# Shaping a nanobody against a toxin

A tyrosine on one helix of the target, a toxin, meets the CDR3 loop of the starting nanobody. Around it the toxin presents an aspartate, two histidines and a loop bearing an arginine and a methionine.

Target sequence: MNSSFRITPRAASDLRDIAGYTLMTWGRKQRDDYLRELDKRFNWLAENPTRGKPREDIREGYRSYSQGSHVIFYLVRDTCIDIIGVLHQRMDVLSYFDESDQ

Starting nanobody: DVQLVESGGGLVQPGGSLRLSCAASGFTSSTNFMGWFRQAPGKEREFIGAIRLSNGRTYYAVSEKGRFTISRDNSKNTLYLQMNSLRPEDTAVYYCAAARFLMAFLDPDAIPYWGQGTLVTVSS

A model of the two together, with the target as the first chain:
């Protein structure tokens, strides 16, 4: 089975911010390791889409999964998942999705 | 050079509202976020929230329960903090900050630009 994920513009923005900060703070190896672990988790969620917590408190169909200091938000599609956000655990979830991507 | 000047602090009664402003100038291509912190007497600076300047998306600390709202004017030169239903524990010096990365707001030592602060006192 070839599981896949897609990354929305908001999540891509989140990942660029994480990558830039980790590079400047801890260097290239730490950034690469962190992004590799996120990529592994995205693939795992694509293969195990029901393992994340339902987040209908945000919007119908949303799910989340904690990874390190961040929470991954995603939607399950027919043949893939959409990664719709990667938000630091110290940041408020409901306001993050409020009017975002409208 | 980036300069940040807060205003609008003062004395307010519990239950009241106050709007803080931060006038900003000298932005560079590496200034991507602005945000607010506060520091109560004897405590560490506390992140309130930030806004991405390119698209206006806001990010709030998990501890904020919707009483505070961050916004900016159409020119993107002034950042606001609307504070509602104020309580004595909101008494603090409020700081405007600017940084390249959102994650810098979770580590105040990584913030390169700070305003001078404006005092908000909530007391009857």
């Amino acid at each position: 089975m070839n599981s896949s994920f897609r990354i929305t513009p908001r999540a891509a923005s989140d990942l660029r911010d994480i990558a830039g900060y980790t590079l400047m703070t801890w260097g290239r190896k730490q950034r690469d390791d962190y992004l590799r672990e996120l990529d592994k988790r995205f693939n795992w969620l694509a293969e195990n889409p029901t393992r994340g917590k339902p987040r209908e408190d945000i919007r119908e169909g949303y799910r989340s999964y904690s990874q390190g200091s961040h929470v991954i938000f995603y939607l399950v599609r027919d043949t893939c998942i959409d990664i719709i956000g990667v938000l630091h655990q110290r940041m408020d979830v409901l306001s993050y999705f409020d009017e975002s991507d409208q | 050079d980036v300069q940040l000047v807060e205003s609008g602090g003062g004395l307010v009664q519990p239950g009241g509202s106050l709007r803080l402003s931060c006038a900003a100038s000298g932005f560079t291509s590496s200034t991507n976020f602005m945000g607010w912190f506060r520091q109560a007497p004897g405590k560490e600076r506390e992140f309130i929230g930030a806004i991405r300047l390119s698209n206006g998306r806001t990010y709030y600390a998990v501890s904020e329960k919707g009483r505070f709202t961050i916004s900016r004017d159409n020119s993107k030169n002034t950042l606001y903090l609307q504070m509602n239903s104020l309580r004595p524990e909101d008494t603090a010096v409020y700081y405007c900050a600017a940084a390249r990365f959102l994650m810098a707001f979770l580590d105040p030592d990584a913030i390169p630009y700070w305003g001078q602060g404006t005092l908000v006192t909530v007391s009857s």

Every structure and outcome here is a computed prediction, with no affinity measurement behind it. Residues are numbered sequentially along each chain, without an antibody numbering scheme. All edits are to the nanobody, and each mutant is built from and compared with the running best.

## CDR3 and CDR2 across the site

The first mutant, F101Y, is expected to leave affinity about the same. Either ring at this CDR3 position lies against G20, Y21 and M24 of the target helix, so the hydroxyl seems to add little. Although nanobody R52 gains a hydrogen bond to target S13, the starting design remains the running best.

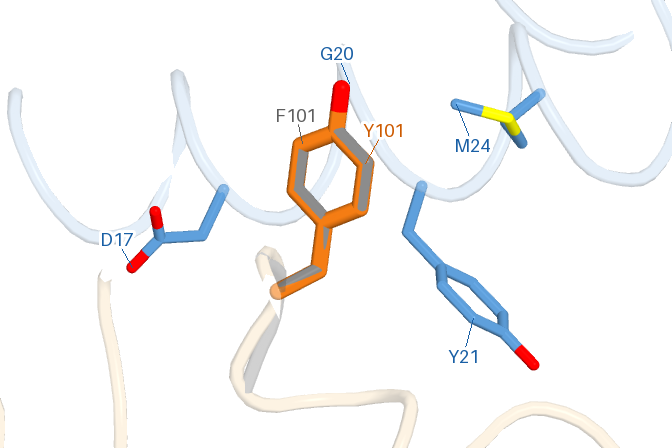
F101Y near target D17, G20, Y21 and M24, with the old side chain gray, the new one orange and target residues blue. In every panel, a dashed line is a polar contact in that particular model; the text counts only contacts that most of the models share.

Together, Y59L and L106D are expected to reduce affinity sharply. In the running best, Y59 of CDR2 rests on target M91 and Y96, while L106 of CDR3 covers target H88, R90 and M91. The mutant cannot be placed reliably on the toxin. Losing a ring or putting a charge into a packed site could each be responsible.

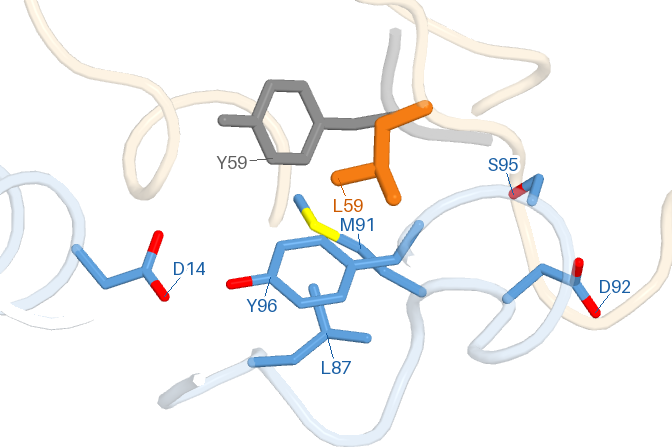
Y59L among target residues including M91, D92, S95 and Y96.

M103H is expected to enhance affinity. The methionine touches target I18, Y21 and H70. Histidine keeps the first two contacts, reaches target H88 and forms a hydrogen bond with H70, which suggests that this partly polar recess rewards a polar partner. Nanobody R52 also bonds to target S13, but it did so in F101Y without benefit. This mutant becomes the running best.

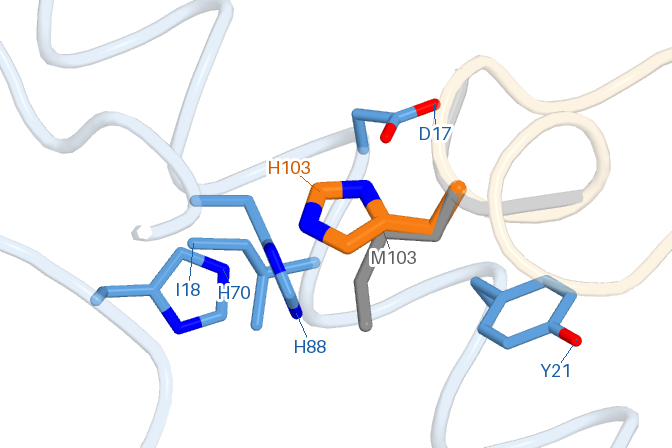
M103H with target D17, I18, Y21, H70 and H88.

## The helix face and the patch around target M91

For F101L, the prediction is reduced affinity. Leucine still meets target G20, Y21 and M24, and nanobody T58 gains a hydrogen bond to target E99, so the contacts alone do not explain the loss. A flat ring probably covers the helix better where glycine leaves it exposed.

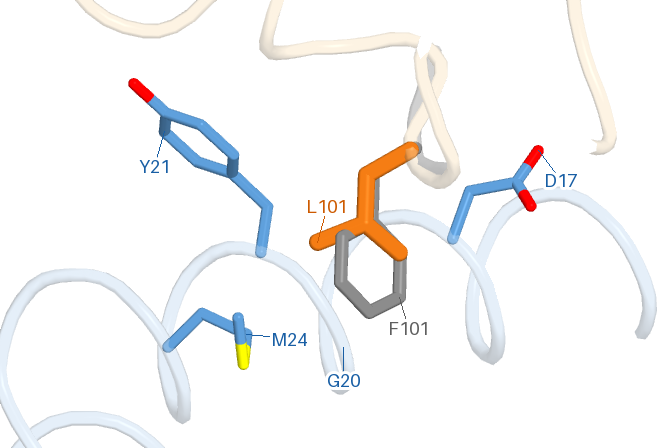
F101L beside target D17, G20, Y21 and M24.

L106Q is also expected to reduce affinity. Glutamine stays against target H88 and M91, but both the leucine's packing with target R90 and a backbone hydrogen bond to it disappear. A polar amide may be a poor match for these surfaces, and a new contact between nanobody A110 and target Y21 does not compensate.

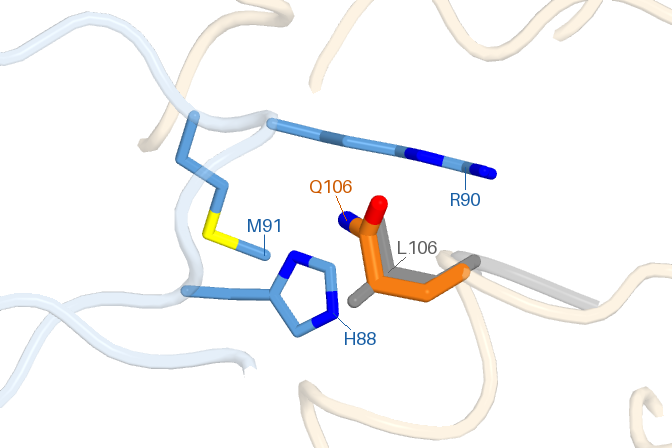
L106Q with target H88, R90 and M91.

With F101G, expected affinity falls steeply. Glycine has no side chain to lay across target G20, Y21 and M24, and it keeps no lasting contact with the toxin. It may also loosen the loop.

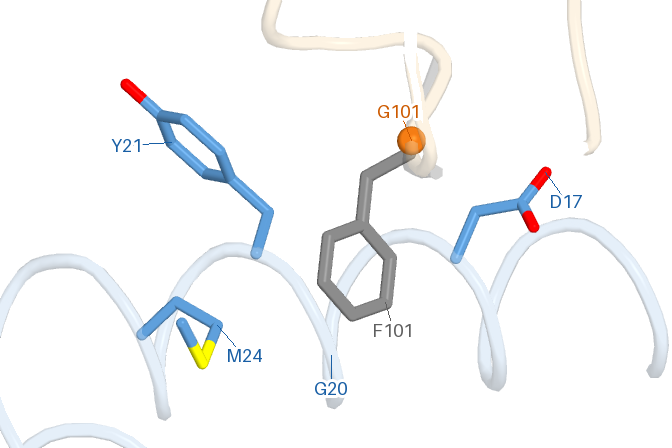
F101G facing target D17, G20, Y21 and M24.

The mutant combining A104F and L106Y is predicted to reduce affinity. Where alanine only grazes target Y21, F104 leans on both Y21 and M24, and Y106 keeps the leucine's packing partners without its backbone bond to target R90. Other contacts shift: nanobody D107 gains a hydrogen bond to target Y21, while nanobody V62 and L102 leave target M91 and nanobody Y60 leaves target S95. The added bulk may reseat the binder, but neither edit can be singled out.

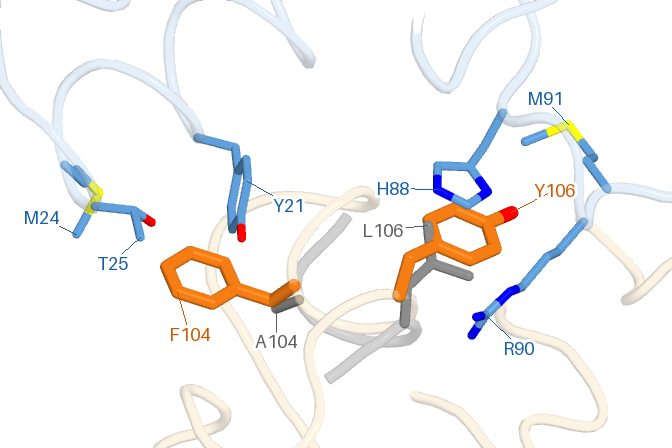
A104F and L106Y with target Y21, M24, T25, H88, R90 and M91.

Pairing F101L with L106E brings a large predicted reduction in affinity. No dependable binding arrangement emerges to replace the old contacts on the helix and on target H88, R90 and M91. F101L alone is less damaging, so glutamate probably adds to the harm. A nearby arginine does not guarantee that an acid will fit.

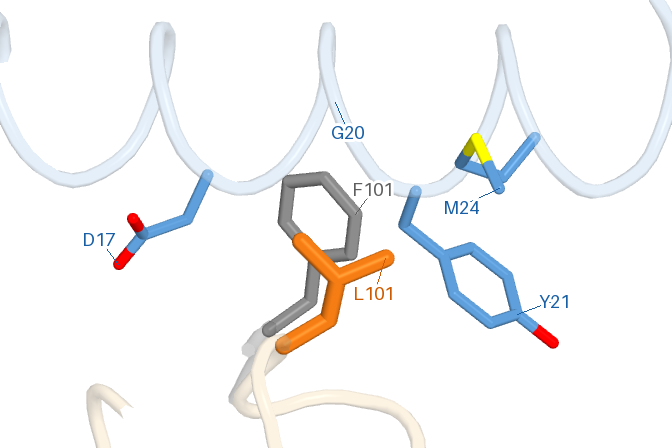
F101L and target D17, G20, Y21 and M24.

L106F is expected to enhance affinity, and it joins H103 in the running best. Phenylalanine covers the same target H88, R90 and M91 as leucine, plausibly with a broader nonpolar face, though the backbone bond to R90 is absent in this model. Nanobody F101 now reaches target D17, and nanobody R57 and T58 engage target E99. Nanobody Y60 and V62 give up the same packing as in the A104F and L106Y mutant, so those losses need not be costly.

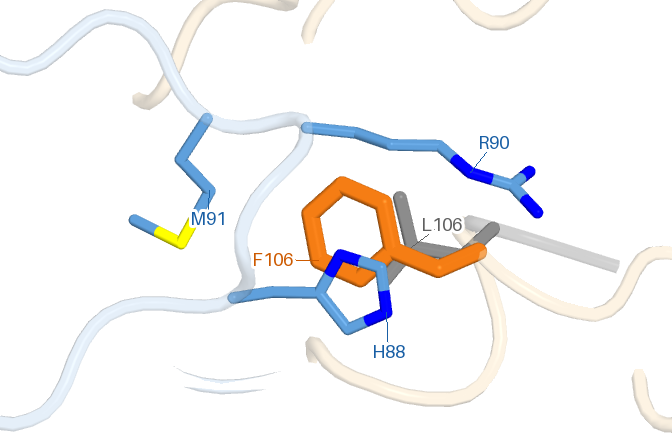
L106F against target H88, R90 and M91.

F101S is predicted to reduce affinity greatly. The phenylalanine spans target D17, G20, Y21 and M24, whereas serine reaches only Y21. The series at this position suggests a need for aromatic coverage: tyrosine matches phenylalanine, leucine falls short, and the smallest residues fall far short.

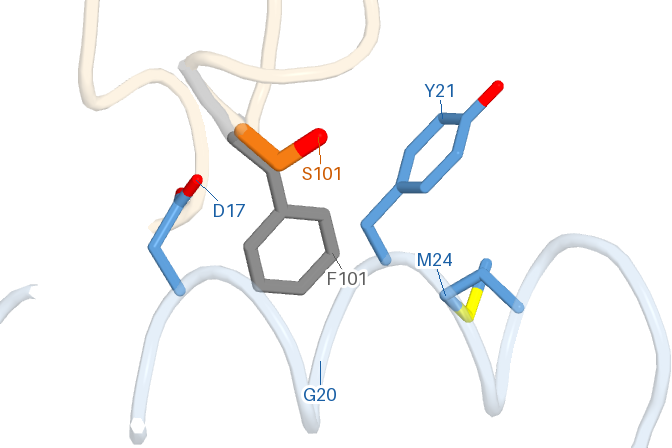
F101S alongside target D17, G20, Y21 and M24.

A large drop in affinity is expected from F101G with F106P. Glycine merely brushes target D17, while proline touches target H88 and M91 and trades packing against R90 for a backbone bond. Nanobody H103 picks up contacts with target D14 and D17 but loses its hydrogen bond to target H70. Since F101G was already very damaging alone, proline's share is unclear.

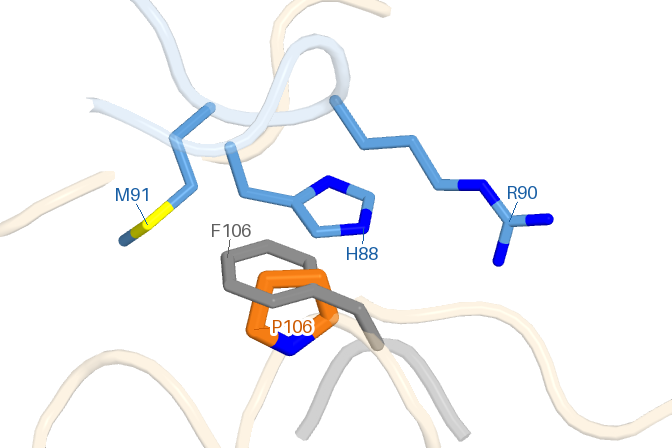
F106P near target H88, R90 and M91.

## Polar contacts around target D17 and Y21

H103N with D107N is expected to enhance affinity, and both edits pass into the running best. N103 preserves the hydrogen bonds that histidine by now makes to target D17 and H70, including a backbone bond to D17. It stays against target Y21 but no longer packs against I18, H70 or H88. N107 bonds to target Y21 just as the aspartate did, and nanobody T58 loses its bond to target E99. These contacts do not explain the gain, which could come from a more compact residue at 103, the removal of a charge at 107, or both.

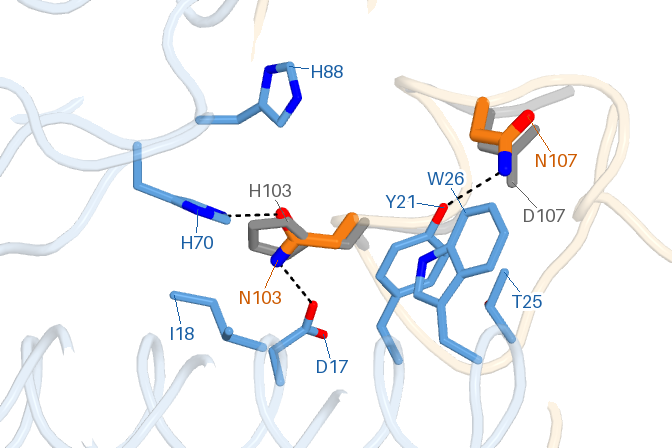
H103N and D107N with target residues including D17, Y21, W26 and H70.

Combining R100A and L102I is expected to reduce affinity. Neither arginine nor alanine at position 100 holds a steady contact with the toxin. L102 touches target M91 and makes a backbone hydrogen bond to target D17, whereas isoleucine simply rests against D17. Nanobody N103 also loses its bonds to that aspartate, which forms a salt bridge with nanobody R52 instead.

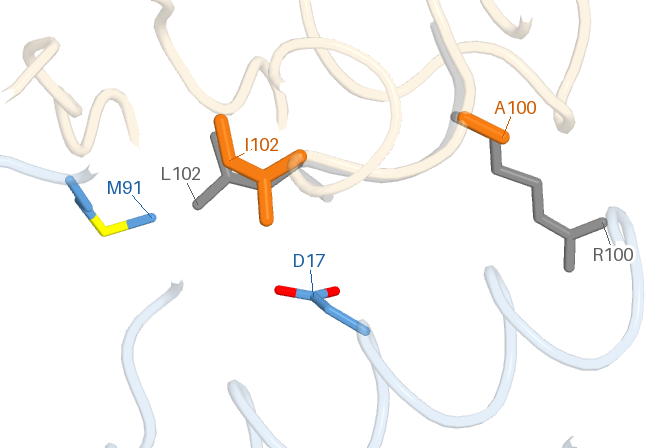
R100A and L102I with target D17 and M91.

L102I alone likewise reduces predicted affinity, so the loss does not require R100A. The same rearrangement appears around target D17, and here nanobody N103 also loses its bond to target H70. Isoleucine branches closer to the backbone than leucine does, which may distort the loop and disturb its neighbor's hydrogen bonds.

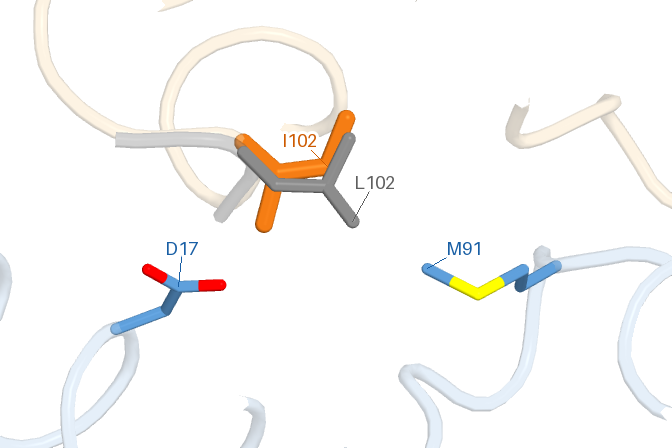
L102I beside target D17 and M91.

For N107L, a severe reduction in affinity is predicted. Leucine cannot make the asparagine's hydrogen bond to target Y21 and settles against target W26 instead. Both aspartate and asparagine make that bond, so a polar partner for the tyrosine appears to be worth more here than nonpolar contact.

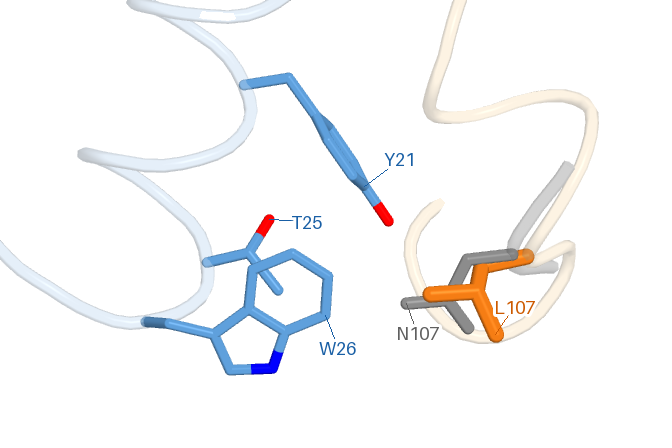
N107L with target Y21, T25 and W26.

R57G with L102R leaves expected affinity essentially unchanged, and the running best stands. In CDR2, glycine removes a positive charge close to target R10 but also a hydrogen bond to the backbone of target Y96. R102 retains the leucine's contact with target M91 and backbone bond to target D17, and adds a salt bridge with target D14. Gains and losses may cancel, or both edits may matter little.

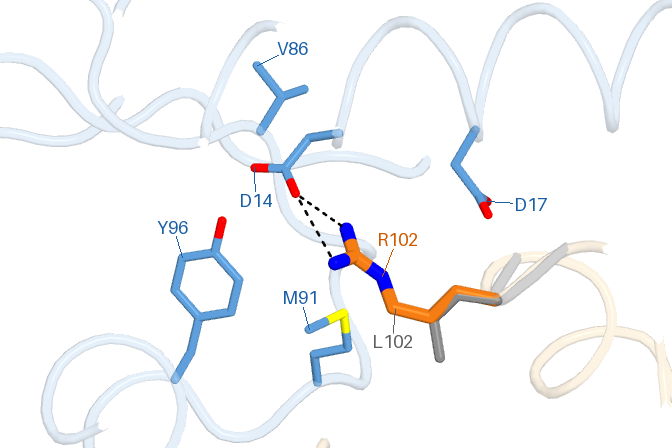
L102R among target D14, D17, V86, M91 and Y96.

## The interface as a whole

The best design overall carries M103N, L106F and D107N relative to the start. Its interface is modelled with confidence, and its predicted affinity is greatly enhanced.

Final nanobody: DVQLVESGGGLVQPGGSLRLSCAASGFTSSTNFMGWFRQAPGKEREFIGAIRLSNGRTYYAVSEKGRFTISRDNSKNTLYLQMNSLRPEDTAVYYCAAARFLNAFFNPDAIPYWGQGTLVTVSS

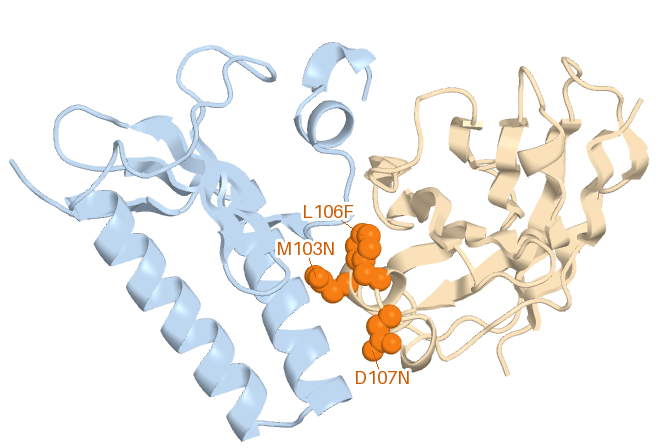
The final complex, with the target pale blue, the nanobody pale orange and the side chains that differ from the start as orange spheres.

Against this toxin, the predictions favor two aromatic residues in the nanobody's CDR3: phenylalanine or tyrosine at 101 across target G20, Y21 and M24, and phenylalanine at 106 over target H88, R90 and M91. They also favor compact polar side chains, with asparagine at 103 bonding to target D17 and H70 and asparagine at 107 bonding to target Y21. Nanobody position 102 appears to need a residue such as leucine that preserves the backbone bond to target D17. Outside CDR3, nanobody Y59 lies against target M91 and Y96, while framework residues Y60 and V62 pair with the target backbone at D92 and R90, although their individual contributions are untested.

The predictions argue against small or nonaromatic residues at nanobody position 101, isoleucine at 102, glutamine at 106 and leucine at 107. Acids at 106 also look risky, though they appear only alongside other edits.